User: What chemical problem does this site on Zymomonas mobilis gluconolactonase pose for a nanobody?

Target: NGSTIGKITKFSPRLDAILDVSTPIEVIASDIQWSEGPVWVKNGNFLLFSDPPANIMRKWTPDAGVSIFLKPSGHAEPIPAGQFREPGSNGMKVGPDGKIWVADSGTRAIMKVDPVTRQRSVVVDNYKGKRFNSPNDLFFSKSGAVYFTDPPYGLTNLDESDIKEMNYNGVFRLSPDGRLDLIEAGLSRPNGLALSPDETKLYVSNSDRASPNIWVYSLDSNGLPTSRTLLRNFRKEYFDQGLAGLPDGMNIDKQGNLFASAPGGIYIFAPDGECLGLISGNPGQPLSNCCFGEKGQTLFISASHNVVRVRTKTFG

Starting nanobody: QVQLQESGGGLVQPGSSLRLSCAASGFTFSNYWMHWVRQAPGKGPEWVSVISYSGGSTNYATSVKGRFSISRDNPSKTLYLQMNSLRPEDSAVYYCARETGYDRYEKGTYYFDYRGQGTQVTVSS

Folding the sequences together gives this model.
């Protein structure tokens, strides 16, 4: 095919260790209603990604292209009229058990999927007896704890949804022994998240155009936040420059470089917070999330109606 | 220069079928996701259905799923909506629309830069 989009912009010579700005942004999938939550499944060498408004989890391989992996990926059919705008799955990660753990917006739960049998089961669907809103993204610690975000994007009318039970949009930590902690309740639109490789930092994006921020939380030895600082505010990019997107999904490489969706594309931040570069789609095309795959040097990016890939010098 | 012209509406009884057409000109039709939107008297517009560039992916509002079928013919630059098992609540002016974007974060709605003048569907009770 050879189709490509967008461009890569260098802000610092430090980007040269991460990727070449002449590297093509190659289209590998088209005809997606809204691509989200890519995850590379090493055992079997394939990409999974979500199409949340379509209620489909899709699979890609170089040989077969795109196929349906799960339909429905989230809420069982029929969908209750007027309750869901995105009934499907969203963010996904391979868990320590080898299963696909899913921020399942439509089922309103963290789910897991056996990649061989494709059977789904609930990991957690409530906090203190109240159902989650519509989980969006998740990230594992090395110990097997999972951090996840619970914004209202799956629900019709968002914060004003008739079925929303919580009066906040939380960030949670589920420990391997099953303890569930609400670790942040004050963000309006918590979305993507990632841990630094040494797990001293948790990055969380807020997808609110009034407060379009990426936050950095310092973590104690129990993985709980002790303080936060602002990595970046994107109001200028969104309002003044009119760039597509809002802070969304993110991932991290082995060196601690953060790859984070925000207005304009995927921004690359060094561990010290310096912004090194930007991977952009075509004008008006948001890039919503990303993951490393293949042998760790391919960055797969969800790009609205497309999924794209970029070769990197770094390892995810 | 961009033109979208809907046709195929009419007055029908409940349970009937209709097929709407939308003729497109003035742009590269196969580059765009296309939609059907309807508007009943005294109500705001209601999204009905979407189809991808190639026709390989489709989606529907819950109120019409299982009854309506969207399709396209890129060589003839034509969008279709097959409407089966029509109900009185389906009565509306139906518009085809060209997508320019999707506001997932604030409104969860599609942006359209062009739509046609519409075709009236009336399902009498």
């Amino acid at each position: 095919n050879g189709s490509t989009i967008g461009k890569i912009t260098k802000f610092s010579p430090r980007l040269d260790a991460i990727l070449d700005v002449s590297t093509p942004i190659e289209v590998i999938a088209s005809d997606i209603q809204w691509s989200e939550g890519p995850v590379w499944v090493k055992n079997g060498n394939f990409l999974l990604f979500s199409d949340p408004p379509a209620n489909i989890m899709r699979k890609w391989t170089p040989d077969a292209g795109v196929s349906i992996f799960l339909k429905p990926s989230g809420h069982a059919e029929p969908i209750p009229a007027g309750q869901f705008r995105e009934p499907g799955s969203n963010g996904m990660k391979v868990g320590p058990d080898g299963k696909i753990w899913v921020a399942d917006s439509g089922t309103r739960a963290i789910m897991k999927v056996d990649p061989v049998t494709r059977q789904r089961s609930v990991v957690v669907d409530n906090y203190k007896g109240k159902r989650f809103n519509s989980p969006n993204d998740l990230f594992f610690s090395k110990s097997g704890a999972v951090y996840f975000t619970d914004p209202p994007y799956g629900l019709t009318n968002l914060d004003e949804s008739d079925i929303k039970e919580m009066n906040y949009n939380g960030v949670f930590r589920l420990s391997p022994d099953g303890r569930l902690d609400l670790i942040e309740a004050g963000l309006s639109r918590p979305n993507g998240l990632a841990l630094s490789p040494d797990e001293t930092k948790l990055y969380v994006s807020n997808s609110d155009r009034a407060s379009p921020n990426i936050w950095v939380y310092s973590l104690d030895s129990n993985g709980l936040p002790t303080s936060r600082t602002l990595l970046r505010n994107f109001r200028k990019e969104y309002f003044d420059q009119g760039l597509a997107g809002l802070p969304d999904g993110m991932n991290i490489d082995k060196q601690g470089n953060l790859f984070a969706s925000a207005p304009g594309g995927i921004y690359i931040f060094a561990p010290d917070g310096e912004c090194l570069g930007l991977i952009s789609g075509n004008p008006g095309q948001p890039l919503s999330n990303c993951c490393f795959g293949e042998k760790g040097q391919t960055l797969f990016i969800s790009a609205s109606h497309n999924v794209v890939r970029v070769r990197t010098k770094t390892f995810g | 220069q961009v033109q979208l012209q809907e046709s195929g509406g009419g007055l029908v009884q409940p349970g009937s079928s209709l097929r709407l057409s939308c003729a497109a000109s003035g742009f590269t039709f196969s580059n765009y996701w296309m939609h059907w939107v309807r508007q009943a008297p005294g109500k705001g517009p209601e999204w009905v259905s979407v189809i991808s560039y190639s026709g390989g992916s489709t989606n529907y509002a819950t109120s019409v799923k299982g009854r309506f079928s969207i399709s396209r013919d890129n060589p003839s630059k034509t969008l279709y909506l097959q409407m089966n098992s029509l109900r009185p609540e389906d009565s509306a002016v139906y518009y085809c629309a060209r997508e320019t974007g999707y506001d997932r974060y604030e409104k969860g709605t599609y942006y359209f830069d062009y739509r046609g003048q519409g075709t009236q569907v009336t399902v009498s009770s």

Expert: The site mixes acidic side chains with arginines and aromatic rings, so a binder must cover nonpolar surface while satisfying nearby charges. All structures and binding effects here are computed, with no experimental measurement behind them. Numbering is sequential along each chain, not an antibody scheme.

User: What do W33T, S52R, N59L, Y102E and E106W do together?

Expert: This candidate is predicted to be strongly deleterious, so the start remains the parent, the design on which replacements are made. In the parent, binder Trp33 lies against target Asp31, Ile32, Gln33 and His305, while binder Ser52 and Asn59 hydrogen-bond to target Asp31 and Gln33, respectively. The candidate cannot be placed reliably, so its contacts are unknown and no single replacement can be blamed.

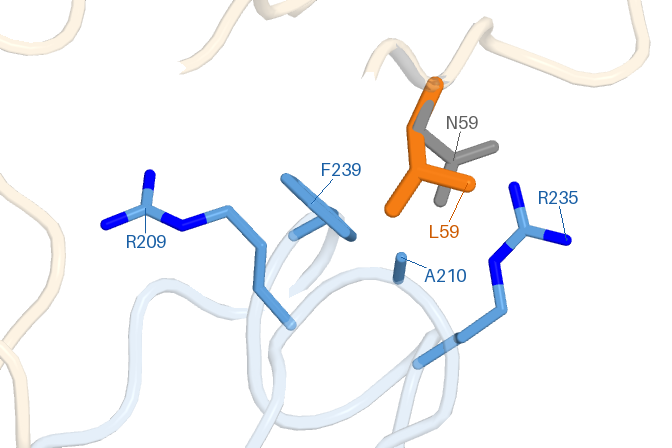
N59L is shown with the old binder overlaid on the new pose, the old side chain gray, the new one orange, and target residues including Arg209 and Phe239 blue. The close-ups each come from a single predicted structure, whose polar contacts are dashed; only those that persist from model to model count as bonds in the text.

User: What about G56S, T100S, E106D, K107S and T109S?

Expert: The set is predicted to be beneficial and becomes the parent. Binder Glu106, in CDR3, sits near the like charge of target Asp208. The shorter Asp106 avoids this and forms a salt bridge with target Arg209, as does binder Asp103. Better charge pairing may explain the gain, though the other replacements, which make little or no contact, could contribute.

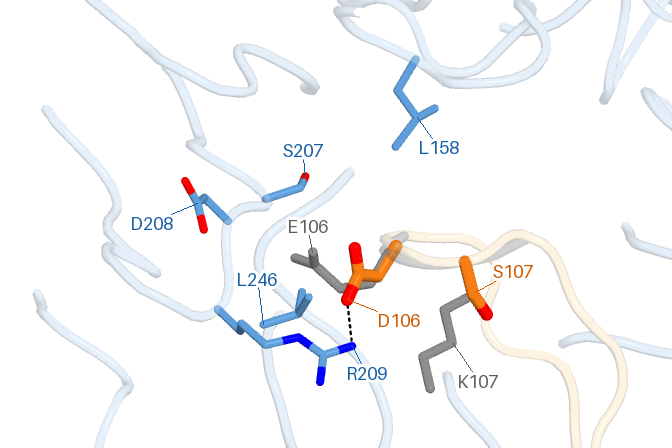
E106D and K107S are shown with target Asp208 and Arg209.

User: And G55K, S56R, S57E and D106R?

Expert: The prediction is strongly deleterious, and the parent stays. No dependable pose emerges. Plausibly, binder Arg106 repels target Arg209, and a glutamate at binder position 57 is unwelcome beside target Asp31, whose backbone the original serine bonds to.

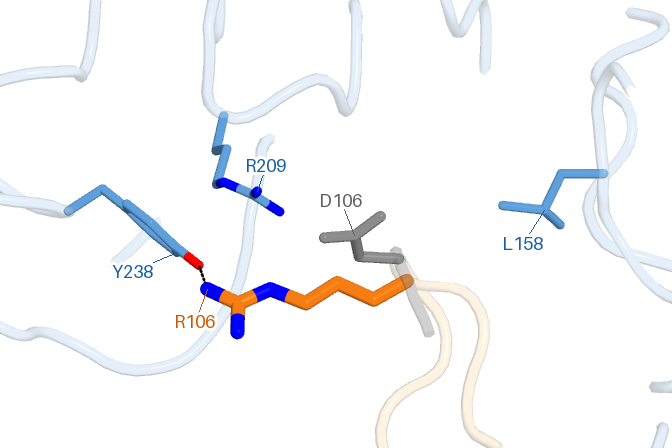
D106R is shown with target Leu158, Arg209 and Tyr238.

User: How do W33S, S52Y and S56N fare?

Expert: They are predicted to be strongly deleterious and are dropped. Binder Ser33 only grazes target His305, giving up the tryptophan's broad contact. Binder Tyr52 covers some of that surface but lacks the serine's hydrogen bond to target Asp31, and binder Ser57 and Asn59 lose their bonds to the target backbone.

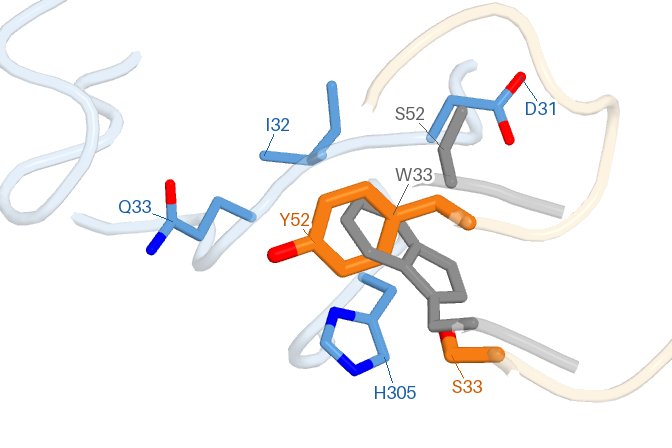
S52Y and W33S are shown with target Asp31, Ile32, Gln33 and His305.

User: What follows from T62Y and D106E?

Expert: The pair is predicted to be neutral, leaving the parent in place. Framework Tyr62 rests on target Ile79, which threonine only brushes. Binder Glu106 keeps the salt bridge to target Arg209 but approaches Asp208, and binder Asp103 loses its bridge. These effects may cancel.

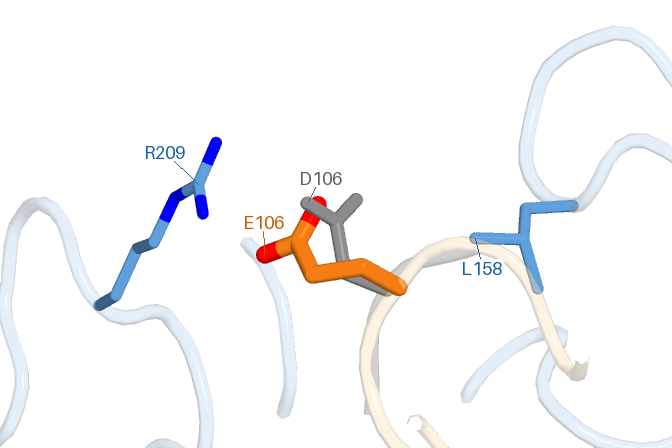
D106E is shown with target Leu158 and Arg209.

User: And N31S, V50I, D106L and Y111T?

Expert: This combination is predicted to be beneficial and is carried forward. Binder Ile50 presses against target Gln33, which valine hardly reaches. Binder Leu106 still lies against target Arg209, although the salt bridges to that arginine disappear. Binder positions 31 and 111 make no lasting contact. Added packing may outweigh the lost charge pairs, but no replacement is isolated.

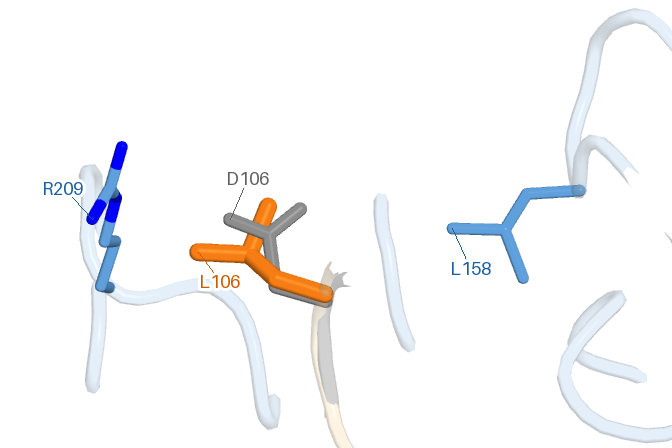
D106L is shown with target Leu158 and Arg209.

User: What about W33Y with L106E?

Expert: A strongly deleterious effect is predicted, so neither is kept. Binder Tyr33 hydrogen-bonds to the backbone of target Ile32 but loses tryptophan's packing against Ile32 and Gln33, and binder Ser57 loses its bond to target Asp31. Binder Glu106 pairs with target Arg209 while nearing Asp208. The smaller ring is a plausible cause.

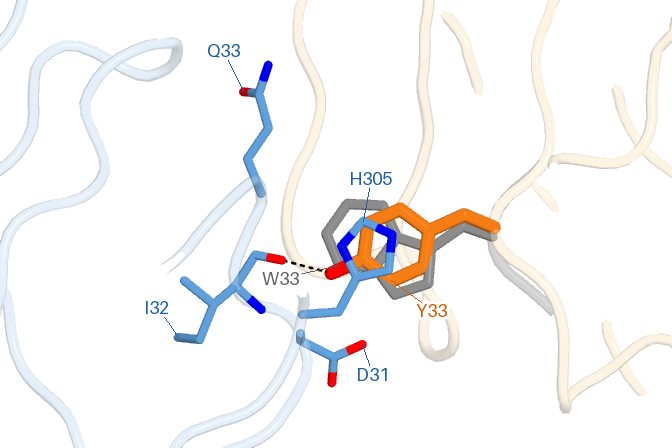
W33Y is shown with target Asp31, Ile32, Gln33 and His305.

User: And T62I with L106E?

Expert: These are predicted to be neutral, and the parent stands. Binder Ile62 adds contact with target Ile79 and Ala81, while binder Glu106 again sits near target Asp208. Since L106E is tolerated here, W33Y looks like the main liability in the previous candidate.

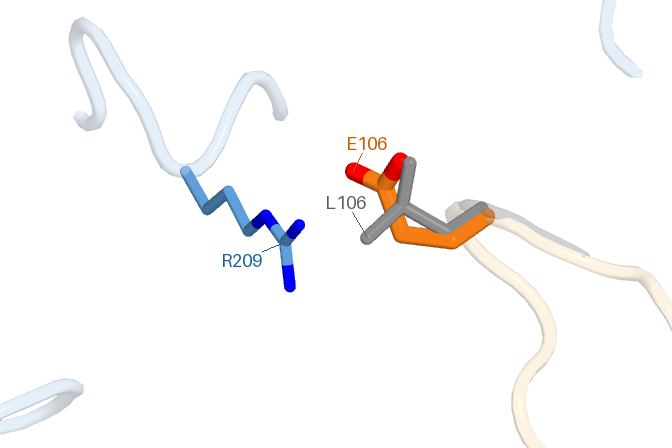
L106E is shown with target Arg209.

User: What do Y53R and G101Y do?

Expert: Their predicted effect is neutral, and they are not retained. Binder position 53 loses its backbone hydrogen bond to target Asp31, while binder Ser56 gains a bond to that residue, perhaps an even trade. Binder Tyr101, like the glycine, finds no steady partner.

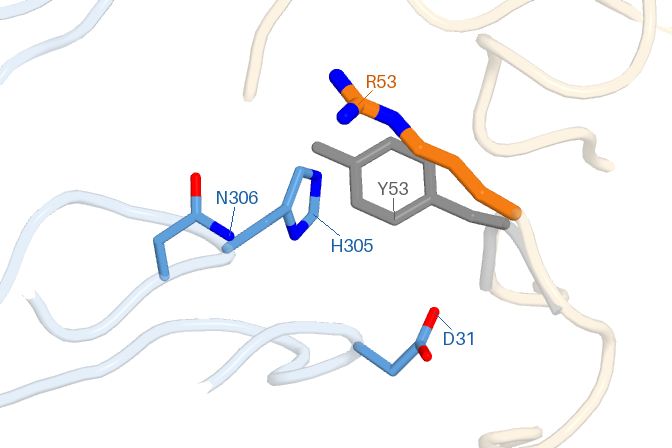
Y53R is shown with target Asp31, His305 and Asn306.

User: And Y53R with S57T?

Expert: This pair is predicted to be beneficial and gives the new parent. Both binder positions keep their hydrogen bonds with target Asp31. Binder Ser56 gains one, while Ser54 loses the one from its backbone. These contacts do not clearly explain the improvement.

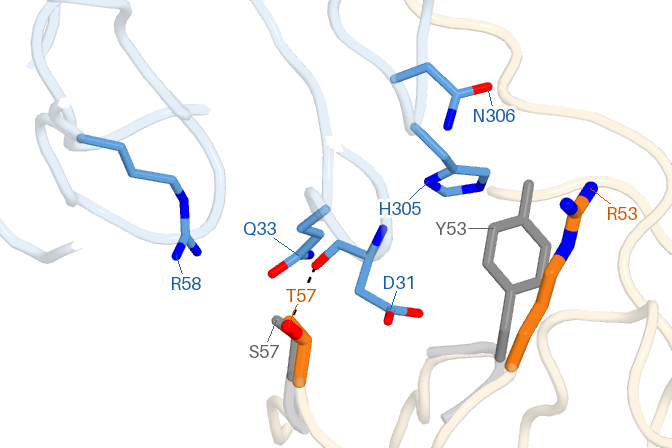
S57T and Y53R are shown with target Asp31, Gln33 and His305.

User: How about T57Y, G101S and L106E?

Expert: The candidate is predicted to be neutral and is set aside. Binder Tyr57 trades the bond to target Asp31's backbone for packing against Asp31, Gln33 and Ala54 and a hydrogen bond to Gln33. Possibly offsetting this, binder Asn59 loses its bond to target Pro53, and binder Glu106 nears target Asp208.

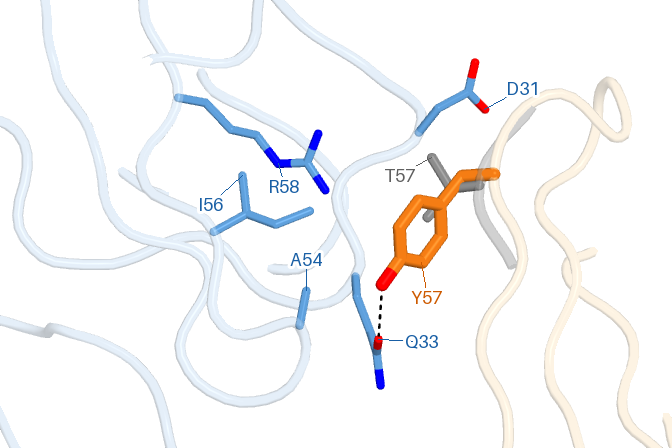
T57Y is shown with target Asp31, Gln33 and Ala54.

User: And T57S, G101T and L106E?

Expert: Together they are predicted to be slightly deleterious, so the parent remains. Binder Ser57 preserves threonine's hydrogen bond, and Thr101 makes no stable contact. The small cost may reflect binder Tyr102 losing its bond to target Glu86, or binder Glu106 lying near target Asp208.

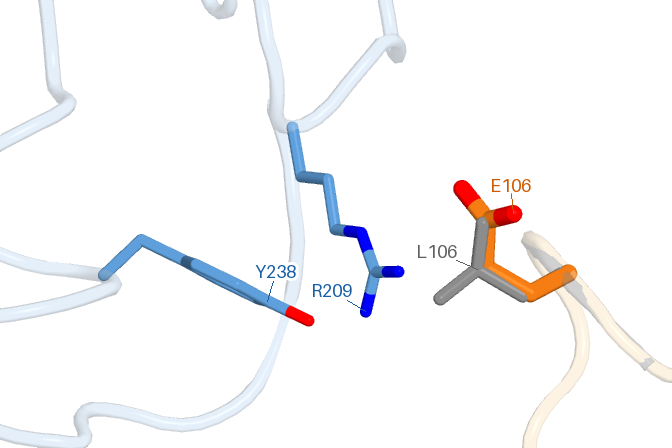
L106E is shown with target Arg209 and Tyr238.

User: What happens with R104G and Y105F?

Expert: They are predicted to be deleterious and are discarded. Binder Arg104 lies against target Trp34 and forms salt bridges with Glu36, Glu86 and Asp248, which glycine cannot do. Binder Tyr105 nestles among target Tyr153, Ser207, Gly245 and Leu246 and hydrogen-bonds to Asp248. In the candidate the pose shifts, and binder Phe105 meets target Arg209 instead. The original pair probably helps position CDR3.

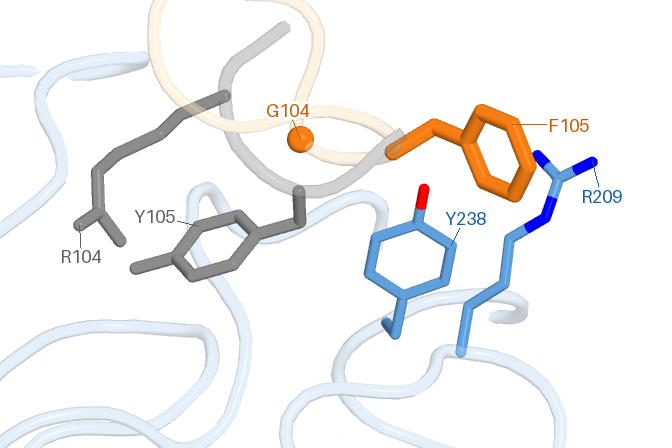
Y105F and R104G are shown with target Arg209 and Tyr238, the old binder overlaid on the new pose.

User: And R104H alone?

Expert: It is predicted to be neutral, so arginine stays. Binder His104 loses the salt bridges but keeps the contact with target Trp34 and the backbone bond to Arg85, and it hydrogen-bonds to Glu86. Those bridges therefore seem dispensable when packing and hydrogen bonding remain.

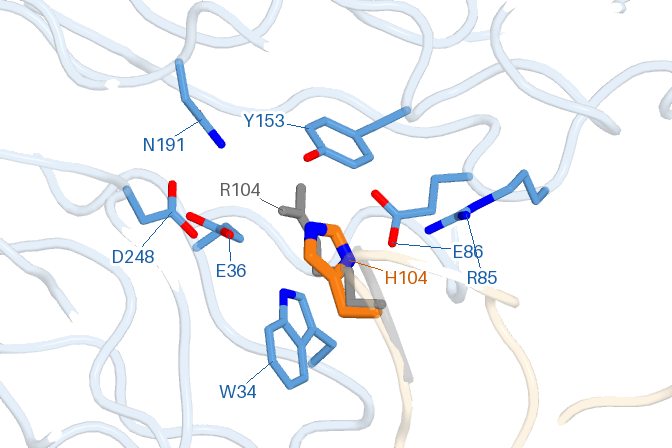
R104H is shown with target Trp34, Glu36, Arg85, Glu86 and Asp248.

User: Which design is best overall, and what does this target want?

Expert: The best carries N31S, V50I, Y53R, G56S, S57T, T100S, E106L, K107S, T109S and Y111T. It is predicted to be far better than the start, with a confidently modelled interface.

Its sequence: QVQLQESGGGLVQPGSSLRLSCAASGFTFSSYWMHWVRQAPGKGPEWVSIISRSGSTTNYATSVKGRFSISRDNPSKTLYLQMNSLRPEDSAVYYCARESGYDRYLSGSYTFDYRGQGTQVTVSS

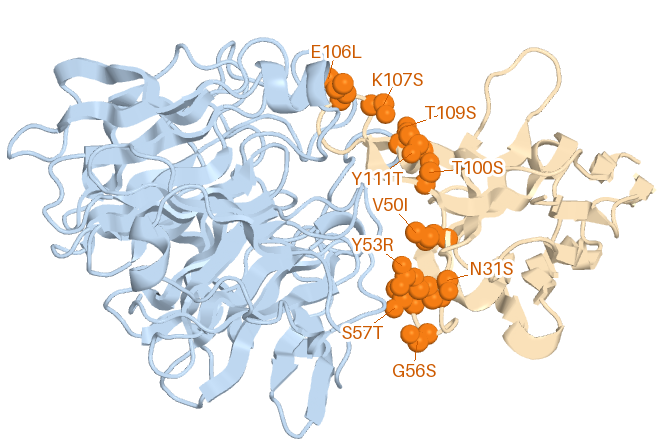
The final complex has the target in pale blue, the binder in pale orange, and side chains that differ from the start as orange spheres.

The predictions favor tryptophan at binder position 33, spanning target Asp31, Ile32, Gln33 and His305. Small hydroxyl side chains at binder positions 52, 54, 56 and 57 suit target Asp31, although 57 also tolerates tyrosine, while binder Ile50, Asn59 and Tyr110 engage target Gln33.

In CDR3, they favor arginine or histidine at 104 against target Trp34 and Glu86, and tyrosine at 105 bonding to target Asp248. Binder position 106 accepts leucine or an acidic residue beside target Arg209, though glutamate approaches Asp208.

They disfavor shrinking binder Trp33, crowding position 52, loading 55 to 57 with charges alongside Arg106, and stripping the polar groups from 104 and 105 together, although each warning rests on combined replacements.